Target, a bacterial HTH MerR-type domain-containing protein: MMADGTLITIREIVKRHNVTSFTVNHYTDIGLLNVVSKKKNVRLYDASEVKERLKRIVELKDQGYPLRLIRMELLKG

Starting binder, an antibody Fv: VH: EVQLVESGGGLVQPGRSLTLSCGASGFDVSKYAMHWVRQAPGKGLEWVSGISRLGNFKGYADSVKGRFIISRDNAKNSLYLHMRSLTAEDTALYYCAKGLYPGKSFGGGIAYWGQGTLVTVSS VL: QSVLTQPPSVSAAPGQKVAISCSGSTSNIFHDSVSWYQQFPGTAPKLLLYDNNKRPSGIPDRFSGSKSGTSATLGITGLQTGDEAVYFCSTEDDWDGLQLFGGGTKLTVL

Predicted complex (target, then binder):
Amino acid sequence: MMADGTLITIREIVKRHNVTSFTVNHYTDIGLLNVVSKKKNVRLYDASEVKERLKRIVELKDQGYPLRLIRMELLKG
Amino acid sequence: EVQLVESGGGLVQPGRSLTLSCGASGFDVSKYAMHWVRQAPGKGLEWVSGISRLGNFKGYADSVKGRFIISRDNAKNSLYLHMRSLTAEDTALYYCAKGLYPGKSFGGGIAYWGQGTLVTVSS
Amino acid sequence: QSVLTQPPSVSAAPGQKVAISCSGSTSNIFHDSVSWYQQFPGTAPKLLLYDNNKRPSGIPDRFSGSKSGTSATLGITGLQTGDEAVYFCSTEDDWDGLQLFGGGTKLTVL
């Protein structure tokens, strides 16, 4: 039914989206980004979900929203 | 040209309430987040509260949470701070402050400060 | 008690330079812009720098700012007696959007 998306590492997120690994870990720790699985202690993320969430986070941060409110907005869906 | 004029300060007893007002001119207040910042005599700056440009998001310092309520009336270019359950630790000069960037809905730093209104909480 | 830590005072002679530090954390300075405010005795604070290193109109370029990791620095060169004031750093906590101030640094120009 649901197709599993491409799984990517923090290293790939950093390269694709021009963010720091610190930012990805921070967003993971506070629930803005979701770890889908782990392989050999490496966190794996859904590529399309990361892209959508990072875009939404940037948009809301540009409007002045704190991360708490951004998380609330993202979790509505 | 930007002006922020605070009023409503004074001497009050502990446990009492007080409402501060800030009248703004020289800019459209509805485009900016607004803040209250206080400074106790001889001390540094303490952010007290902020409110988004439409009033739909409010923030408070832990020291005032549950006791203070920020509000705005954009039609009157006015900002308010409703203070309840005052203690001696609330004694300070209270500044009204204008956010830095237009269009930001919450937060974003401070560009302009009023001259403040003094609140003294003393027995 | 300040979340942002500044030295309480610094001093130097006219014409010299100083740096004023502001130490924060990963939940504030690392992710959010730093502003600096200048306050003369008996007056309201005034915006000195925003977005880490930008100067509003009227602030001379001998005032500069930088940010590295969880710390920010205000640099002042060519010190003048008129620079004697208290300097506050400020940033935003990224989780709740709370504005944070350092404790202030009193600059004395001797």

The site comprised the target's helical residues Phe22, His26, Ile30, Lys61 to Gln63, Leu67 to Leu69 and Arg71, plus the loop residues Gly64, Tyr65 and Pro66. Binder residues are prefixed H: (heavy) or L: (light) and numbered sequentially along each chain. Target residues have no prefix.

At the start, H:Phe57 packed against Tyr65 and Leu69, while H:Lys104 and H:Ser105 hydrogen-bonded to the backbone of Asp62 and Gln63, respectively. L:Phe30 and L:His31 covered Phe22, and L:Asp94, L:Trp95 and L:Asp96 engaged His26, Ile30, Leu67, Arg68 and Arg71.

All structures were computed, and each mutation's effect was judged from the predicted interface rather than measured. Each round was compared with the parent, the best design up to that point.

## Round 1

H:Lys104Arg/H:Phe106Ile, both in CDR-H3, left the ranking about where it was. The lysine had hydrogen-bonded to the Asp62 backbone, whereas the arginine only grazed Lys61 and Gly64. The isoleucine gave up the phenylalanine's faint contact with Gln63 and Gly64. Neither original side chain appeared essential, and the parent stayed.

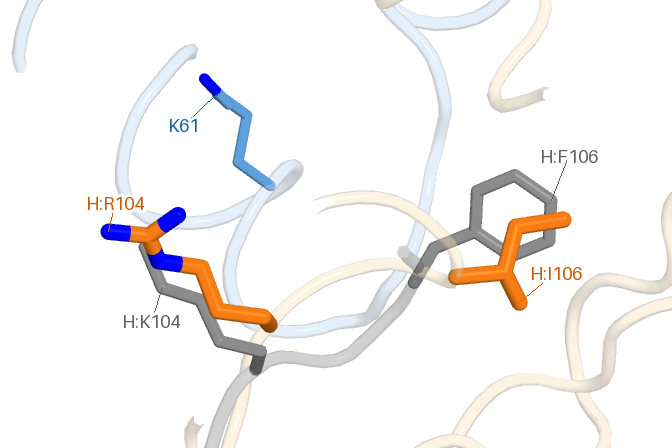
H:Lys104Arg/H:Phe106Ile near Lys61, with the old binder laid onto the new pose, old side chains in gray, new ones in orange and target residues in blue. The close-ups each come from a single predicted structure, whose polar contacts are dashed; the text counts only contacts that most of the models share.

## Round 2

L:Phe30Pro/L:Gly97Val ranked worse and was dropped. In the parent, L:Phe30 of CDR-L1 had rested against Phe22, and L:Gly97 of CDR-L3 had brushed Pro66. The variant could not be docked with confidence. Proline and valine both restrict the backbone, so either could have disturbed its loop.

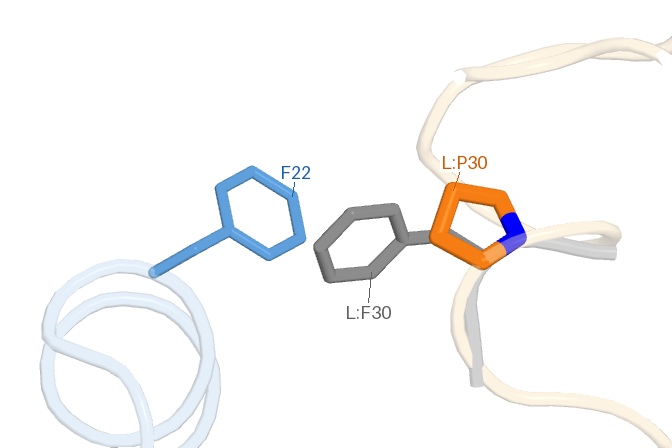
L:Phe30Pro beside Phe22, with the variant laid onto the earlier design's pose.

## Round 3

L:Glu92Tyr ranked better and became the parent. This CDR-L3 glutamate had made no consistent contact with the target, and the tyrosine just reached Pro66. Aromatic rings pair well with proline, and removing a charge near a nonpolar surface may have helped, but so light a contact did not fully explain the gain.

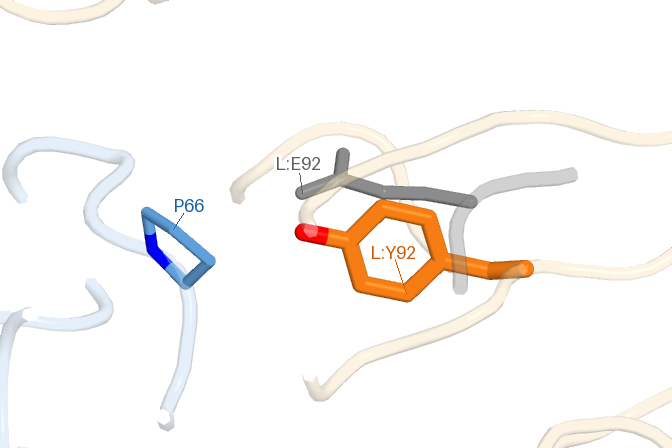
L:Glu92Tyr beside Pro66.

## Round 4

With H:Phe57Ile in CDR-H2, the design ranked worse, and the phenylalanine was retained. Its ring had lain across Gly64, Pro66 and Leu69. Isoleucine packed only against Gly64 and Tyr65, and neighbouring H:Asn56 lost its hydrogen bond to the Gln63 backbone. Hydrophobicity alone was apparently insufficient, since the shorter, branched side chain no longer spanned the patch.

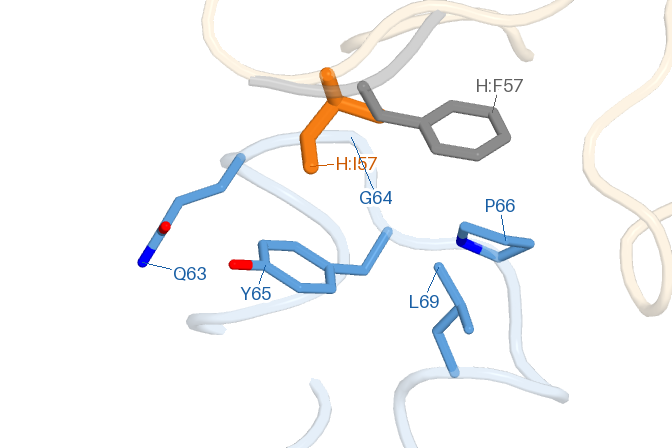
H:Phe57Ile with target residues Gln63 to Pro66 and Leu69.

## Round 5

H:Gly103Leu made no real difference to the ranking and was not kept. At this CDR-H3 position, glycine and leucine alike only skimmed Asp62. The added side chain seemed to have room but found nothing to pack against.

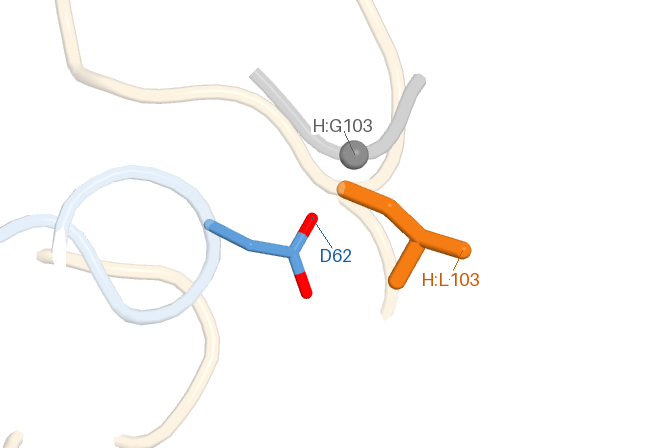
H:Gly103Leu near Asp62.

## Round 6

H:Gly103Tyr ranked level with the parent, which again stayed. Despite its large ring and hydroxyl, tyrosine kept only the same marginal contact with Asp62. The position probably lay at the rim of the interface, where bulk was tolerated without reward.

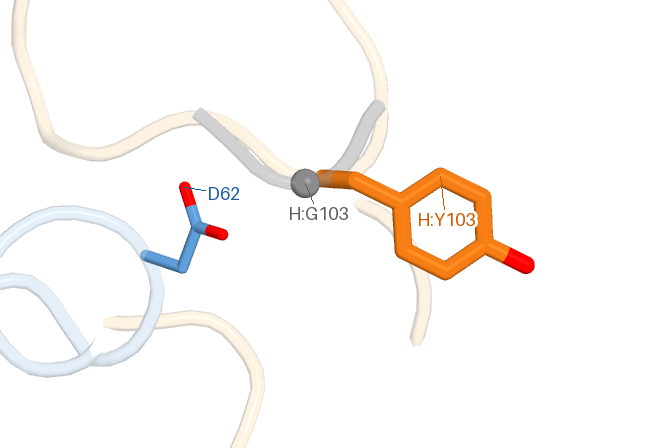
H:Gly103Tyr near Asp62.

## Round 7

H:Gly103Val/L:Gly97Asp ranked far worse and was discarded. The two glycines had lightly touched Asp62 and Pro66, respectively, and the variant had no reliable pose. Because H:103 had accepted larger residues, and L:Gly97 had also been replaced in round 2, suspicion fell on the light-chain mutation, although this pair did not isolate it.

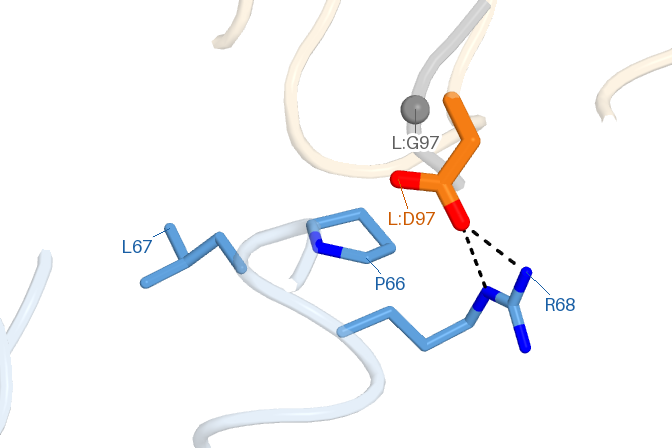
L:Gly97Asp with Pro66, Leu67 and Arg68.

## Round 8

L:Asp96Glu ranked better and was carried forward. The CDR-L3 aspartate had formed a salt bridge with Arg68. Glutamate preserved that bridge and also packed against the arginine. Its extra methylene plausibly let the charges meet more comfortably while adding a little contact surface.

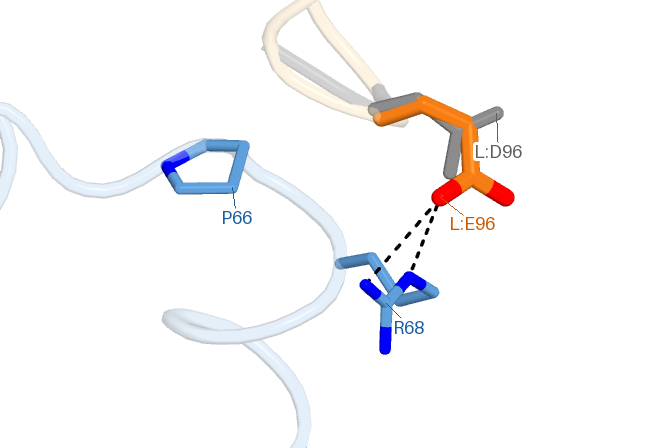
L:Asp96Glu with Pro66 and Arg68.

## Round 9

H:Asn56Gln/H:Lys104Gln was neutral in the ranking and was set aside. H:Asn56 had packed against Gln63 and hydrogen-bonded to its backbone. The glutamine lost that bond but packed against both Gln63 and Tyr65, bonding to Tyr65 through its own backbone, while H:Ser52 picked up a bond to the Gln63 backbone. H:104 lost its faint contacts with Lys61 to Gly64, and L:His31 stopped packing against Phe22. Gains and losses seemed to cancel.

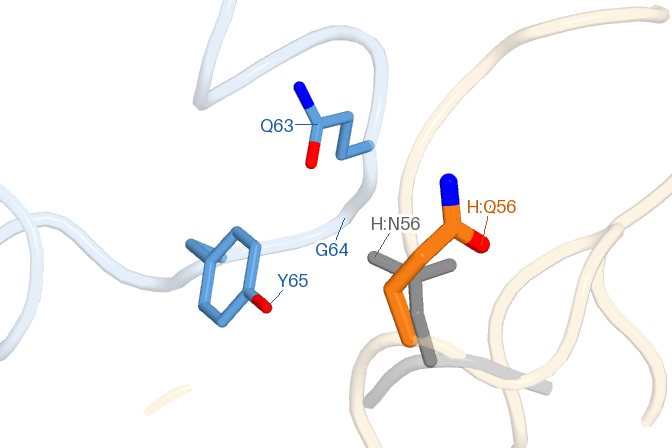
H:Asn56Gln with Gln63, Gly64 and Tyr65.

## Round 10

Under H:Ser52Arg/L:Asp94Glu the design ranked far worse, so the parent stood. H:Ser52 of CDR-H2 had sat at the edge of contact with Gln63 and Gly64. L:Asp94 had hydrogen-bonded to His26, packed against Leu67 and paired backbone to backbone with it. No dependable pose emerged for the variant. Arginine may have crowded the target loop, or the longer acid may have upset the fit at His26, and the two possibilities could not be separated.

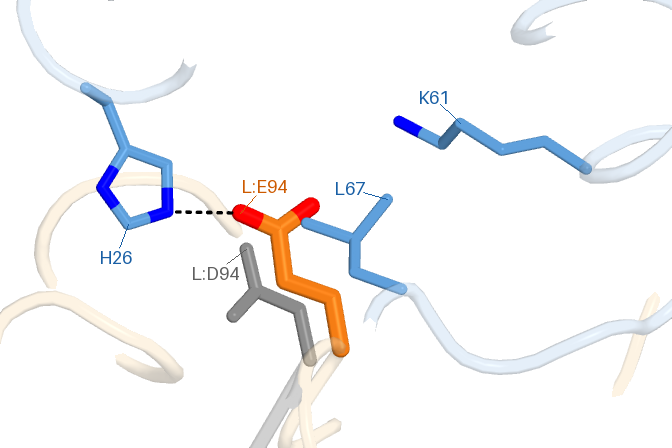
L:Asp94Glu with His26, Lys61 and Leu67.

## Round 11

H:Phe57Tyr/H:Ser105Gly ranked better, and both mutations entered the parent. Tyrosine covered the same residues as the phenylalanine had in this parent: Gly64, Tyr65, Pro66 and Leu69. At H:105, glycine grazed Lys61 and Gly64 just as serine had. L:Glu96 lost its packing against Arg68. The contacts offered no explanation for the improvement, and neither mutation could be credited alone.

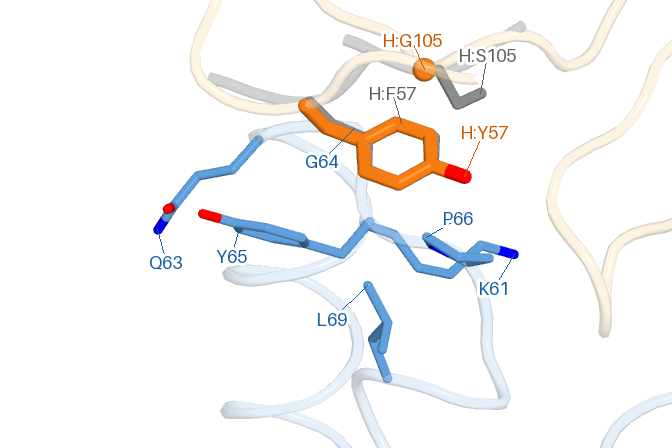
H:Phe57Tyr/H:Ser105Gly with Lys61, Gln63 to Pro66 and Leu69.

## Round 12

H:Tyr57His ranked far worse and was rejected. Histidine still packed against Gly64, Tyr65 and Pro66 and even added a hydrogen bond to the Gly64 backbone. However, it lost Leu69, and H:Asn56 lost a hydrogen bond to Tyr65. Together with the isoleucine result, this suggested that the patch needed a large, mostly nonpolar ring reaching Leu69, and that an extra polar bond was no substitute.

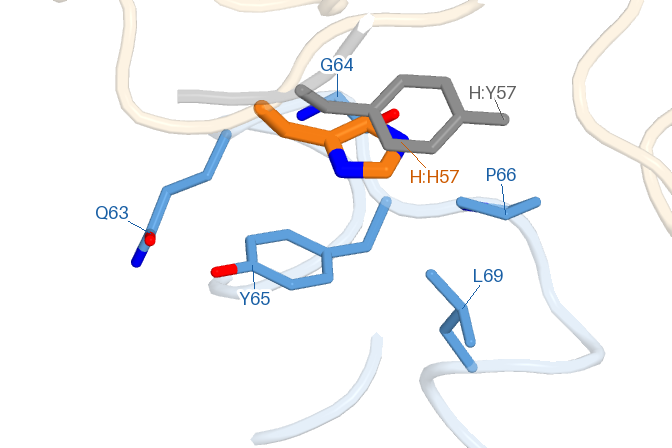
H:Tyr57His with target residues Gln63 to Pro66 and Leu69.

## Round 13

H:Tyr57Pro/H:Gly103Phe ranked worse and went no further. Proline packed against Gln63, Gly64 and Tyr65, abandoning Pro66 and Leu69. H:Asn56 lost its bonds to Tyr65 and the Gln63 backbone, and H:Lys104 replaced H:Arg53 as the salt-bridge partner of Asp62. H:Phe103, like the glycine, hardly met Asp62. Disruption of CDR-H2 was the likelier cause, given the earlier results at both positions.

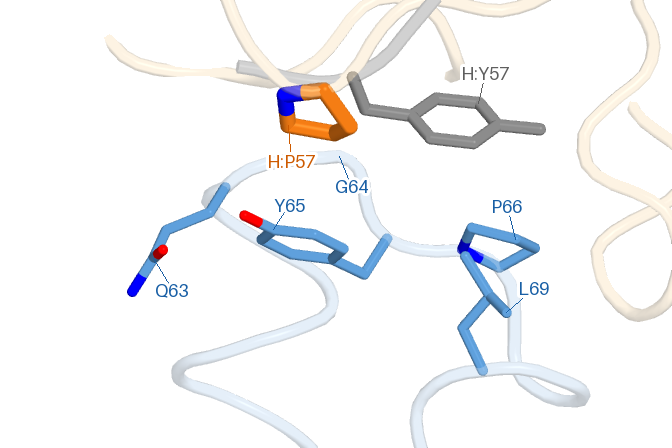
H:Tyr57Pro with target residues Gln63 to Pro66 and Leu69.

## Round 14

H:Gly103Tyr/L:Phe30Gly ranked about the same as the parent and was not adopted. Packing against Phe22 dwindled to a light touch of Thr20 and Phe22 by L:Gly30, while H:103 remained marginal to Asp62. The Asp62 salt bridge again moved from H:Arg53 to H:Lys104, H:Gly105 gained a backbone-to-backbone bond with Asp62, and L:His31 gained packing against Thr23. The L:Phe30 ring thus looked dispensable, though these new contacts may have offset its loss.

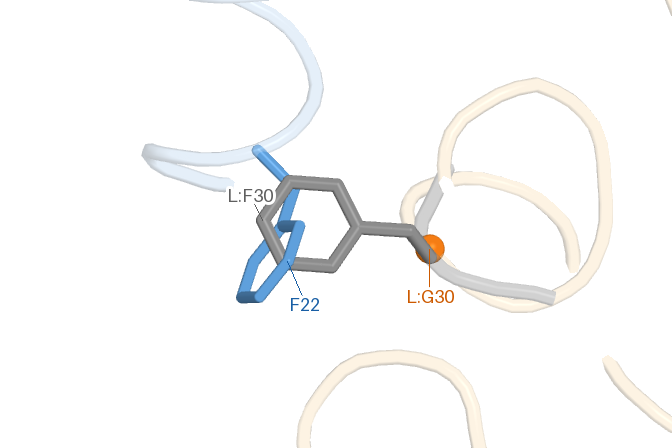
L:Phe30Gly beside Phe22, with the old binder laid onto the new pose.

## Round 15

L:Gly97Ile ranked far worse, and the glycine stayed. Its only contact had been a slight one with Pro66, yet this single mutation left the complex without a confident pose, as had the pairs containing valine or aspartate here. Glycine probably allowed a backbone conformation or close approach that CDR-L3 needed to present L:94 to L:96 to the target.

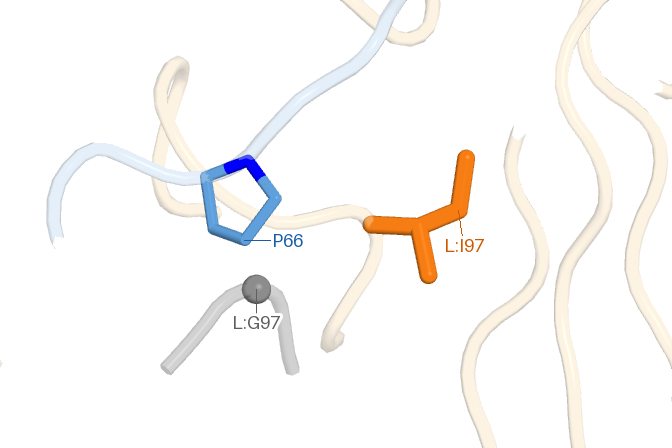
L:Gly97Ile beside Pro66, with the variant laid onto the earlier design's pose.

## Round 16

H:Ser52Gly/H:Gly103Lys ranked better and was kept. Both positions remained peripheral, H:52 next to Gln63 and Gly64 and H:103 next to Asp62. The differences appeared elsewhere in CDR-H2, where H:Arg53 now packed against Asp62, H:Leu54 against Gln63 and H:Asn56 against Tyr65, although H:Asn56 lost its bond to the Gln63 backbone. Removing the serine side chain may have let the loop settle closer. The lysine's charge may have suited Asp62, but it formed no salt bridge, and neither mutation was tested alone.

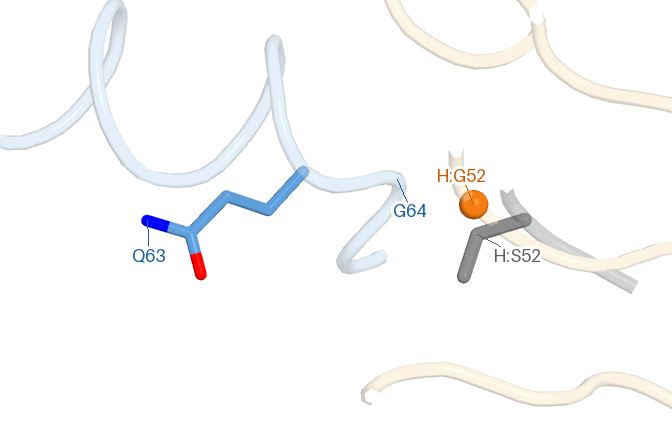
H:Ser52Gly beside Gln63 and Gly64.

## The resulting design

The round 16 design was the best overall, ranking far better than the start with a confidently predicted interface. It carried H:Ser52Gly/H:Phe57Tyr/H:Gly103Lys/H:Ser105Gly and L:Glu92Tyr/L:Asp96Glu.

Final sequence: VH: EVQLVESGGGLVQPGRSLTLSCGASGFDVSKYAMHWVRQAPGKGLEWVSGIGRLGNYKGYADSVKGRFIISRDNAKNSLYLHMRSLTAEDTALYYCAKGLYPKKGFGGGIAYWGQGTLVTVSS VL: QSVLTQPPSVSAAPGQKVAISCSGSTSNIFHDSVSWYQQFPGTAPKLLLYDNNKRPSGIPDRFSGSKSGTSATLGITGLQTGDEAVYFCSTYDDWEGLQLFGGGTKLTVL

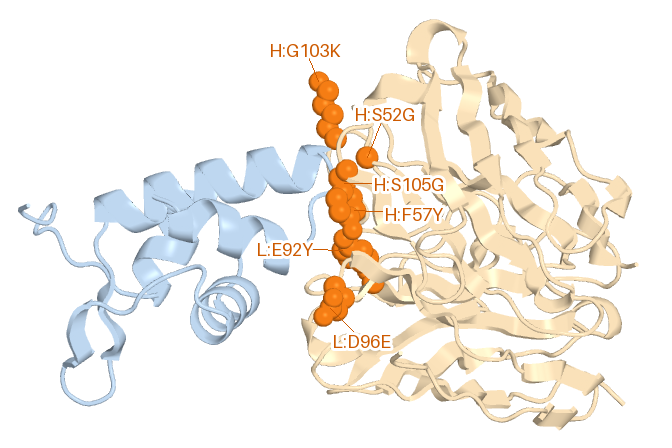
The whole final complex, with the target in pale blue, the binder in pale orange and the side chains that differ from the start as orange spheres.

## What the predictions favored

CDR-H2 and CDR-L3 carried most of the modelled interface. In CDR-H2, the predictions favored a large aromatic ring at H:57, tyrosine or phenylalanine, lying over Gly64 to Pro66 and reaching Leu69. Beside it, H:Arg53 supplied a positive charge for Asp62, H:Leu54 packed against Gln63, and the amide residue H:Asn56 bonded to Gln63 and Tyr65. Small residues suited H:52, although that evidence came only from paired mutations.

In CDR-L3, they favored tyrosine over glutamate at L:92, glutamate over aspartate opposite Arg68 at L:96, and glycine at L:97. L:Asp94 held His26 and Leu67, while L:Trp95 spread across Ile30, Leu67, Arg68 and Arg71. Both also bonded to the target backbone and looked worth preserving, though the tryptophan was never mutated.

CDR-H3 and CDR-L1 appeared more forgiving. H:Gly105 bonded to the Lys61 backbone, H:Phe106 packed against Gly64 and L:His31 engaged His26, while H:103, H:104, H:106 and L:30 all accepted some substitutions without a loss in rank.

The predictions argued most clearly against replacing L:Gly97 or putting a side chain at H:57 that fell short of Leu69. Lengthening H:52 and L:94 together was also strongly disfavored.